Client: How does a small helical binder grip a surface where flexible, charged side chains surround oily leucines and prolines? That is the problem at this site on bacterial dihydrofolate reductase.

The target sequence is: MIILVAAVAKNNVIGKENDLPWYLPEDLKRFKRLTTGKTVLMGRKTYDSIIRRLGKPLPNRKNVVVTRDANFKAPEGVEIYHSLDAALAKYGNEHLFVIGGGEIYRQTIDRADKLEITHVDQQIDGDAFFPEIDEKKWKKTEEEPHEGYTFVTYERN

The starting 72-residue minibinder is: NRPLTKREFLIVEQLEYIQDDRKNFRNLARQLKEAVRNGSSKEEIMEILKEMRITRRSIRASVKKIMKLVAQ

This is the structural model for those sequences.
């Protein structure tokens, strides 16, 4: 099962210059509940952003980084793949959580079984985007509103 | 209860990760004891020890990050 997890602004922005565009404590708690003990898949830029914010890989879950850089190095316990297809072949039959960035979301959304999206009620300037969620392909199955954002679960029609 | 600043939120996030890592380390120690008692293979025991090492490193990184955030 492939699950995309993202926080998305009104204008589909998910990030700017490797910084958190918003500060949503309940979203971070939800992210932790969804992904702890599981496998998370990310691109190099998202991995680097996590290292800048936390000083370490995401704890208590398998961190998988996809990059074309043959010389990329990561701490013990982080797995590196040089193609997305290789990573999906290895982990795609588990509960695999795709956590960004924009290029990785774009390449995985058509293979995903579920989207766990936080719709943030703000427009922000940014350079990374979540792909359009086609309502012909994706049905909202759960909504949890909060002040300034909403958690939405999408499943395939 | 006032909203946390970004810096305070990041510190609290690290403290929560430390608590989770401490629980994981205790669970790994329990698994190691059982593996030794059951005569598990060297490979199984070394894998548990590797996970304990990774977990300990994670705790140390959290403390280092908190110190950096406090010093700002």
């Amino acid at each position: 099962m492939i699950i995309l997890v993202a926080a998305v602004a009104k204008n589909n922005v998910i990030g700017k210059e490797n910084d958190l565009p918003w500060y949503l404590p309940e979203d971070l708690k939800r992210f932790k509940r969804l992904t702890t003990g599981k496998t998370v898949l990310m691109g190099r830029k998202t991995y680097d952003s996590i290292i800048r914010r936390l000083g370490k890989p995401l704890p208590n879950r398998k961190n998988v980084v996809v990059t074309r850089d043959a010389n990329f190095k990561a701490p013990e316990g982080v797995e590196i793949y040089h193609s997305l297809d290789a990573a999906l072949a290895k982990y795609g039959n588990e509960h695999l959580f795709v956590i960004g960035g924009g290029e990785i979301y774009r390449q995985t959304i058509d293979r995903a079984d579920k989207l766990e999206i936080t719709h943030v009620d703000q427009q922000i300037d940014g350079d990374a985007f979540f792909p359009e969620i086609d309502e012909k392909k994706w049905k909202k199955t759960e909504e949890e509103p909060h002040e300034g954002y909403t958690f939405v679960t999408y499943e395939r029609n | 209860n006032r909203p946390l600043t970004k810096r305070e939120f990041l510190i609290v996030e690290q403290l929560e990760y430390i608590q989770d890592d401490r629980k994981n380390f205790r669970n790994l120690a329990r698994q190691l004891k059982e593996a030794v008692r059951n005569g598990s293979s060297k490979e199984e025991i070394m894998e548990i020890l590797k996970e304990m090492r990774i977990t300990r490193r994670s705790i140390r990184a959290s403390v280092k990050k908190i110190m950096k955030l406090v010093a700002q």

Consultant: Its first helix lies against target L28, K32 and L54, while its second reaches target K56 and E76. Every structure and outcome here is computed, not measured. Each variant is built on the baseline, the best design so far, and compared with it. Residues belong to the binder unless marked as the target's.

Client: What does S58→R do in the second helix?

Consultant: It is predicted to bind far worse. S58 hydrogen-bonds to target K56, including through the backbone. Arginine may be too bulky and too positive beside that lysine, though the variant cannot be placed reliably.

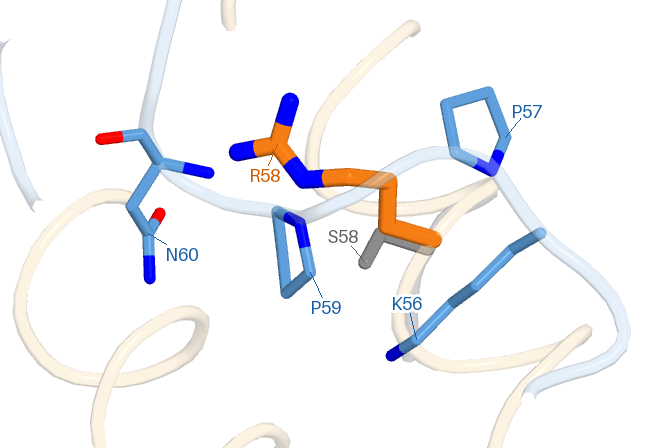
S58→R overlaid on the earlier pose near target K56 and P59, with the old side chain gray, the new one orange and target residues blue. In every panel, a dashed line is a polar contact in that particular model; only those that persist from model to model count as bonds in the text.

Client: And I54→M, a turn earlier?

Consultant: That gives a predicted loss. Both side chains rest against target E76, and new salt bridges join E16 to target K32 and K50 to target E76, so the contacts don't explain it.

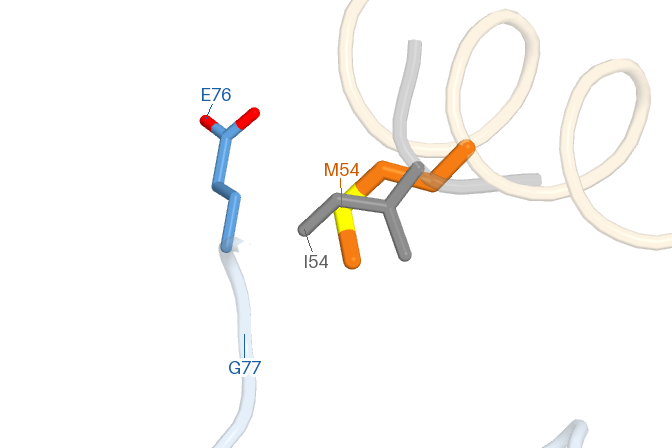
I54→M beside target E76 and G77.

Client: What about Q14→E in the first helix?

Consultant: Predicted binding is weaker. Q14 hydrogen-bonds to the backbone of target L54. Glutamate lacks the amide's hydrogen-bond donor, a plausible cause, although its own contacts are uncertain.

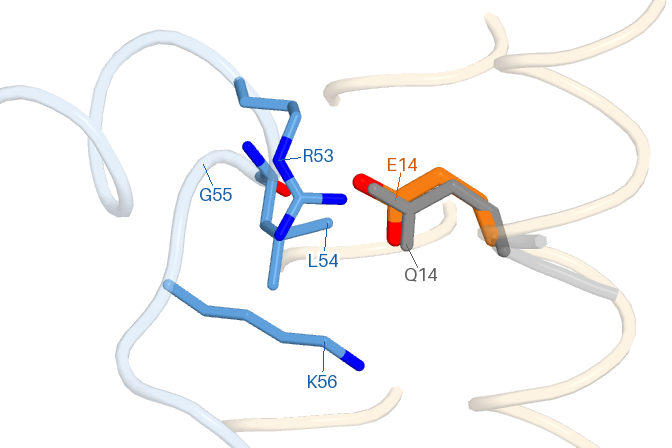
Q14→E near target R53, L54 and K56.

Client: Suppose E13→N and Y17→E come together on that helix?

Consultant: The pair underperforms in silico. Position 13 trades a salt bridge with target R53 for contact with target L28. Position 17 gives up packing on target L54 and P59 for a salt bridge with target K32. Either trade could be responsible.

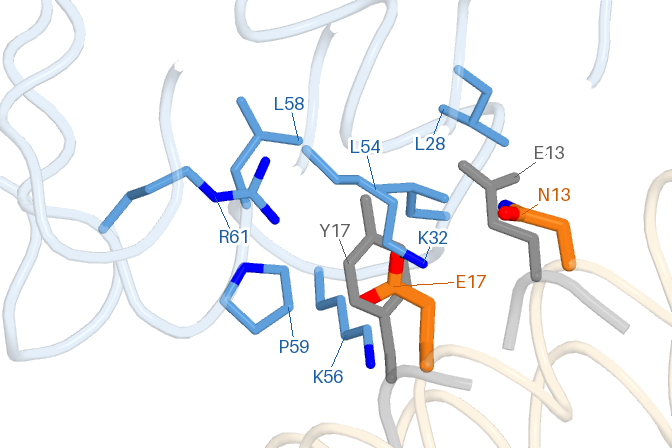
E13→N and Y17→E among target L28, K32, L54 and P59.

Client: How about S58→E with K65→I?

Consultant: A large predicted loss, with no dependable pose. Besides changing the serine that bonds to target K56, this removes a second-helix lysine that bonds to the backbone of target R52 and lies against target L54.

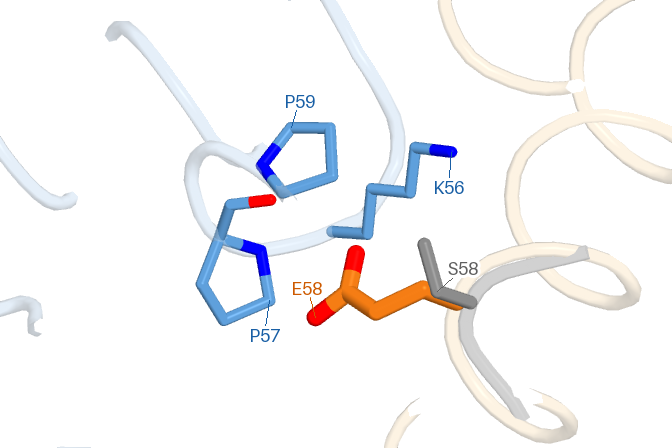
S58→E overlaid on the earlier pose near target K56, P57 and P59.

Client: And the milder pair S62→N and K65→R?

Consultant: It comes out behind in the prediction. S62 hydrogen-bonds to target K56, and K65 to the target backbone. Both replacements stay polar but are larger, so geometry may matter, though where they settle is unclear.

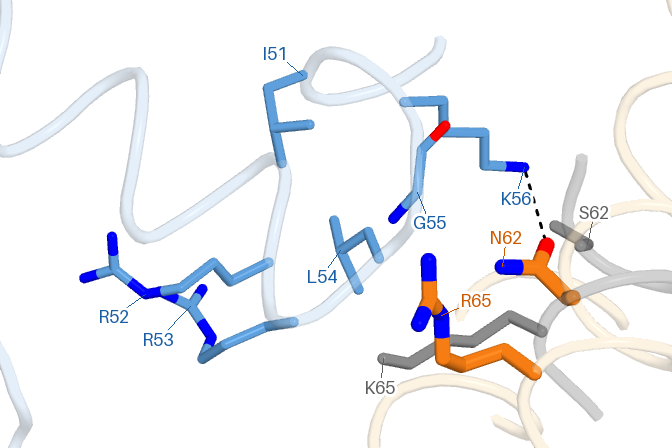
S62→N and K65→R near target R52, L54 and K56.

Client: What happens with E13→V plus R53→K, at the binder's own R53?

Consultant: This variant is predicted to bind worse. V13 touches target L28 instead of pairing with target R53, and K53 fails to hold the second helix's salt bridge to target E76. A new bridge from E16 to target K32 apparently cannot compensate.

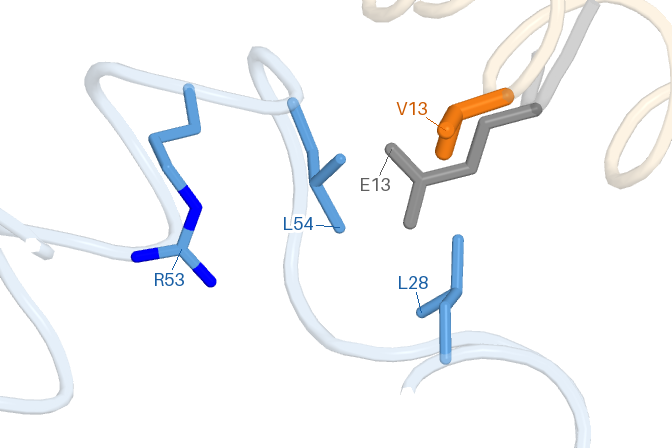
E13→V beside target L28, R53 and L54.

Client: What does reversing a charge with K50→E do?

Consultant: It weakens predicted binding. K50, on the second helix, sits against target E76, so an acid there may be repelled. The modelled placement is too uncertain to confirm that.

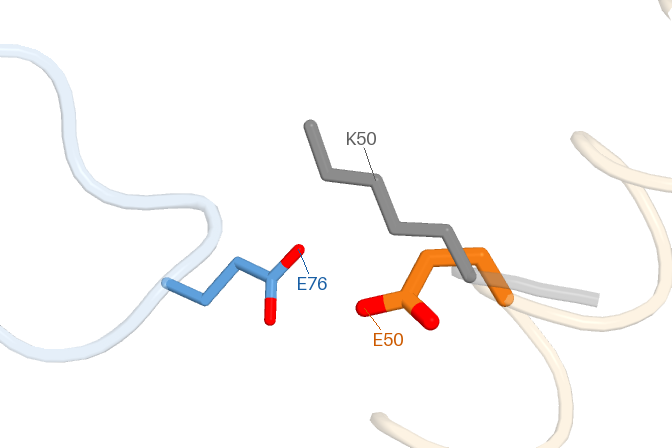
K50→E beside target E76.

Client: How does S62→D fare?

Consultant: It underperforms in silico. Aspartate turns the hydrogen bond with target K56 into a salt bridge, while E16 reaches target K32 and N24 meets target N60. However, the backbone hydrogen bond between S58 and target K56 disappears, which may outweigh those additions.

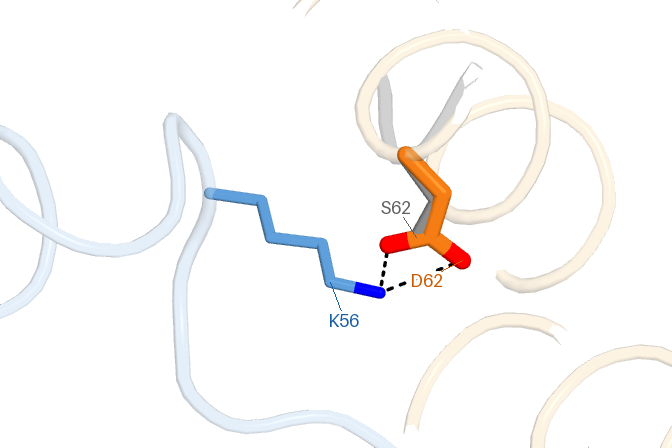
S62→D beside target K56.

Client: And Q14→N with I54→L?

Consultant: Together they bring a predicted loss. The shorter N14 loses the backbone bond to target L54, and the new leucine only grazes target E76. Salt bridges from E16 to target K32 and K50 to target E76 seem not to offset the looser fit.

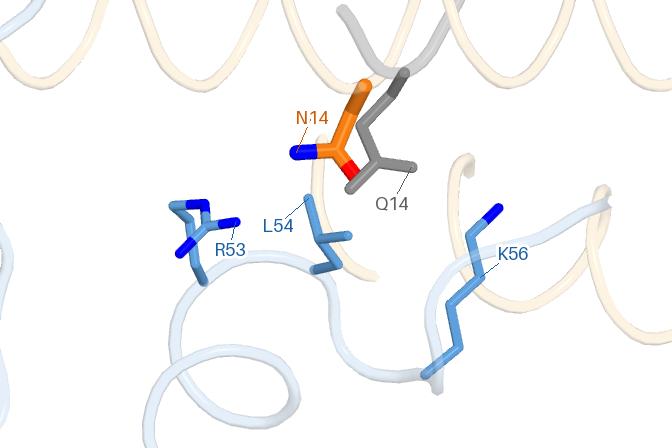
Q14→N near target R53, L54 and K56.

Client: What about S58→E alone?

Consultant: Predicted binding is far weaker, and no trustworthy pose emerges. Since both charges fare badly in place of the serine bonded to target K56, size is the likelier problem.

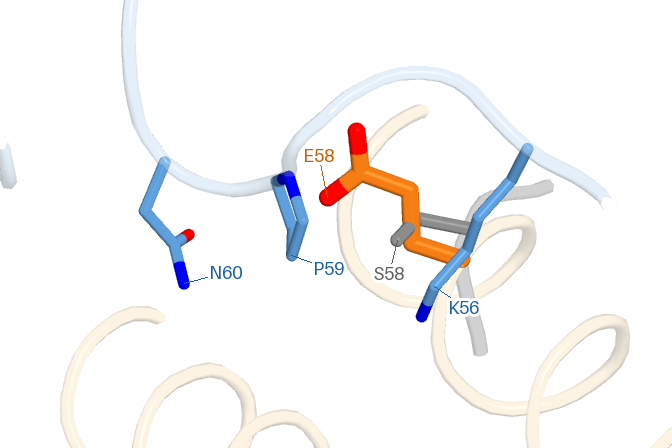
S58→E near target K56, P59 and N60.

Client: And an aromatic ring, through K65→F?

Consultant: That is predicted to bind worse. Phenylalanine cannot reproduce lysine's hydrogen bond to the backbone of target R52, which may be why, though the ring's position is unresolved.

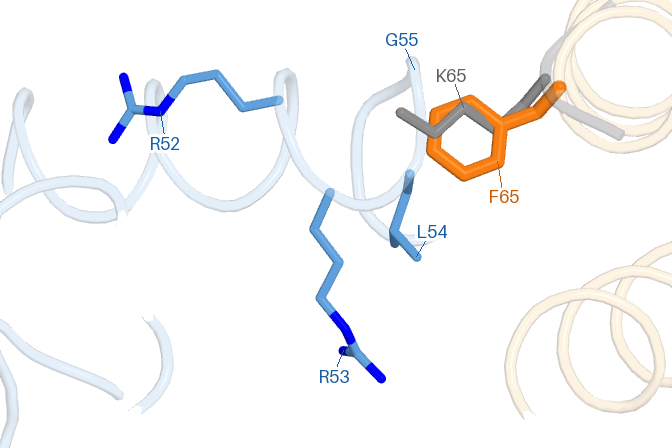
K65→F near target R52, R53 and L54.

Client: What does K6→M do at the start of the first helix?

Consultant: Predicted binding is about the same. Lysine only brushes target D19 and Y23, and methionine only brushes the latter, so little seems at stake. The starting design remains the baseline.

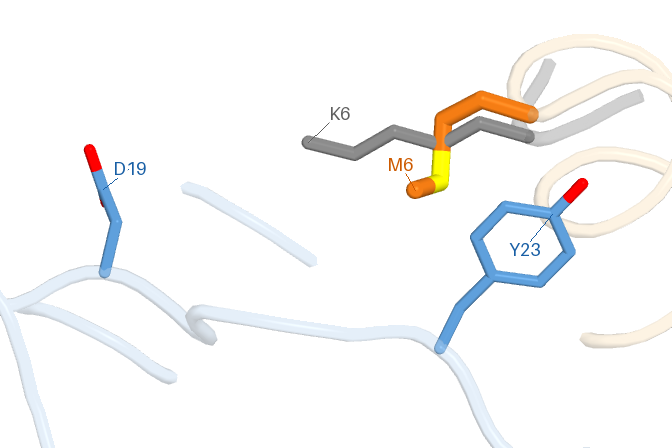
K6→M near target D19 and Y23.

Client: How about F9→Y with I54→V?

Consultant: They come out behind in the prediction. F9, on the first helix, nestles against target Y23, P25 and L28, and tyrosine loses the leucine contact. The smaller V54 still meets target E76. Neither replacement can be blamed alone.

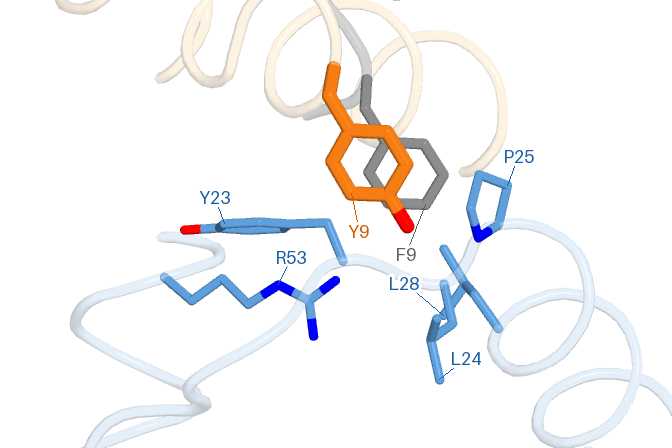
F9→Y among target Y23, P25 and L28.

Client: And Y17→F with A61→L?

Consultant: This pair is predicted to bind better and becomes the baseline. F17 keeps the packing on target L54 and P59, L61 keeps the second-helix contact with target K56, and K65 adds a bond to the backbone of target R53. Leucine may cover more of that lysine's hydrocarbon stem than alanine, but the two contributions cannot be separated.

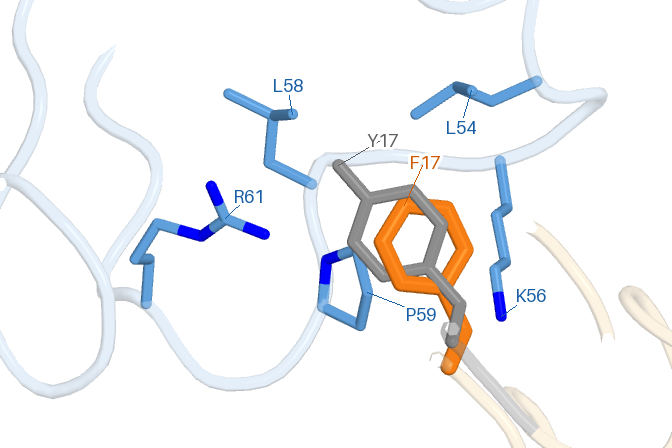
Y17→F near target L54, K56 and P59.

Client: What does I54→M do on this baseline?

Consultant: It produces a large predicted loss. Methionine still meets target E76 and adds target G77, so the contacts again offer no explanation. Isoleucine's more rigid, branched shape may suit this loop better.

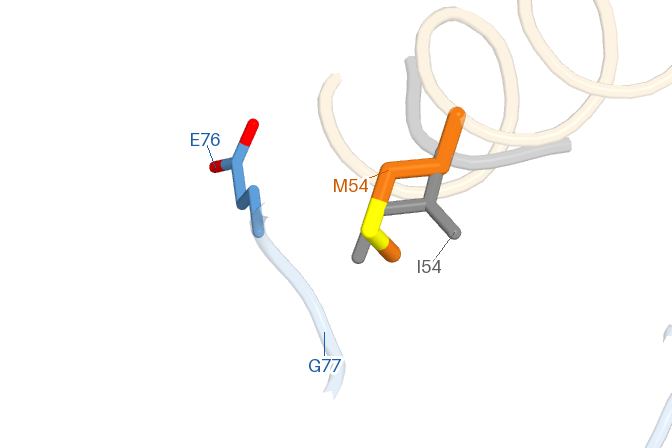
I54→M against target E76 and G77.

Client: And R57→F with K65→I, both on the second helix?

Consultant: The variant falls far behind in the prediction and has no reliable pose. R57 only skims target P75 and E76, whereas K65 bonds to the backbone of target R52 and R53. Losing those bonds is a possible cause, but phenylalanine may contribute.

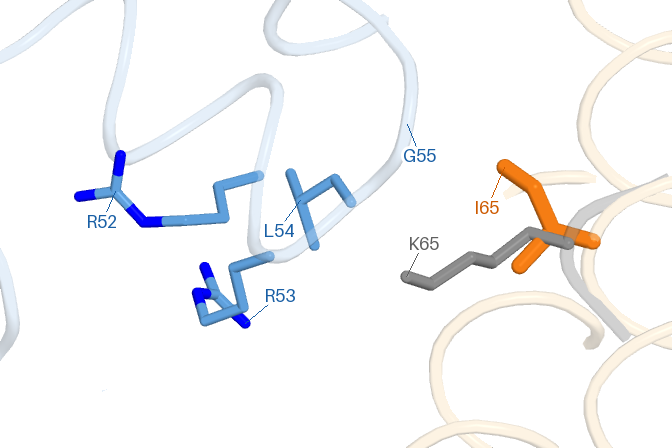
K65→I near target R52, R53 and L54.

Client: What about L10→W and E13→Y on the first helix?

Consultant: They outperform the baseline in silico, and both are carried forward. Where leucine hardly reaches target R53, W10 lies against target L28, R53 and L54. Y13 gives up the salt bridge to target R53, but packs on target L28, K32 and L54 and bonds to the backbone of target L28. Although K65 loses its backbone bonds, the rings together probably bury more oily surface.

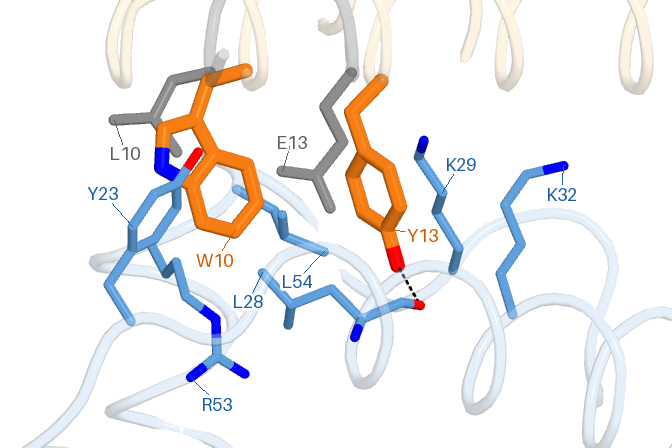
L10→W and E13→Y among target L28, K32, R53 and L54.

Client: And F17→D?

Consultant: Predicted binding is stronger, so this becomes the baseline. The ring rests on target K32, L54 and P59; aspartate keeps the proline contact and forms salt bridges with target K32 and K56. Q14 gains a hydrogen bond to target K56, and N24 one to target N60. These apparently outweigh losing the backbone bonds of Y13 and S58 and the bridge from D20 to target K32. The earlier glutamate here bridges only target K32 and comes with E13→N, so an acid's value may depend on its length and neighbors.

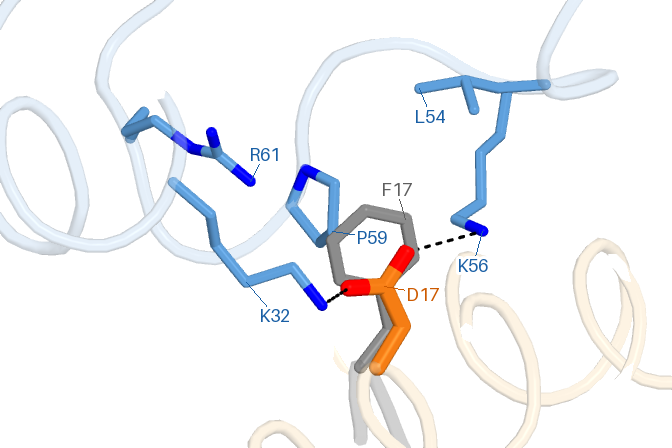
F17→D among target K32, K56 and P59.

Client: Which design is best overall?

Consultant: The one carrying L10→W, E13→Y, Y17→D and A61→L. It is predicted to bind far better than the start, with a confidently modelled interface.

Its sequence is: NRPLTKREFWIVYQLEDIQDDRKNFRNLARQLKEAVRNGSSKEEIMEILKEMRITRRSIRLSVKKIMKLVAQ

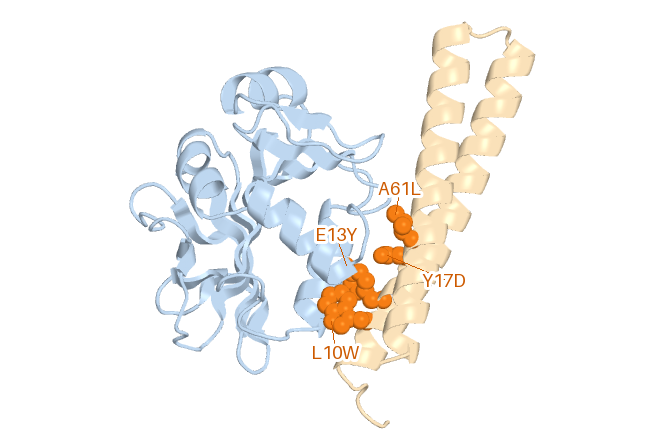
The final complex, with the target pale blue, the binder pale orange and side chains that differ from the start as orange spheres.

Client: So what does this target want from a binder?

Consultant: On the first helix, the predictions favor aromatic F9, W10 and Y13 around target L28, though the last two are supported only as a pair. They also favor glutamine at 14, reaching the backbone of target L54, and aspartate at 17 between target K32 and K56.

On the second helix, they favor small serines at 58 and 62 near target K56, along with L61, whose benefit is not isolated. K65 supplies a hydrogen-bond donor to the target backbone, while I54 and the basic K50, R53 and R57 surround target E76.

They argue against long, charged side chains at 58, methionine at 54, acids at 14, 50 or 62, and hydrophobic replacements at 65. An extra salt bridge does not by itself guarantee a predicted gain.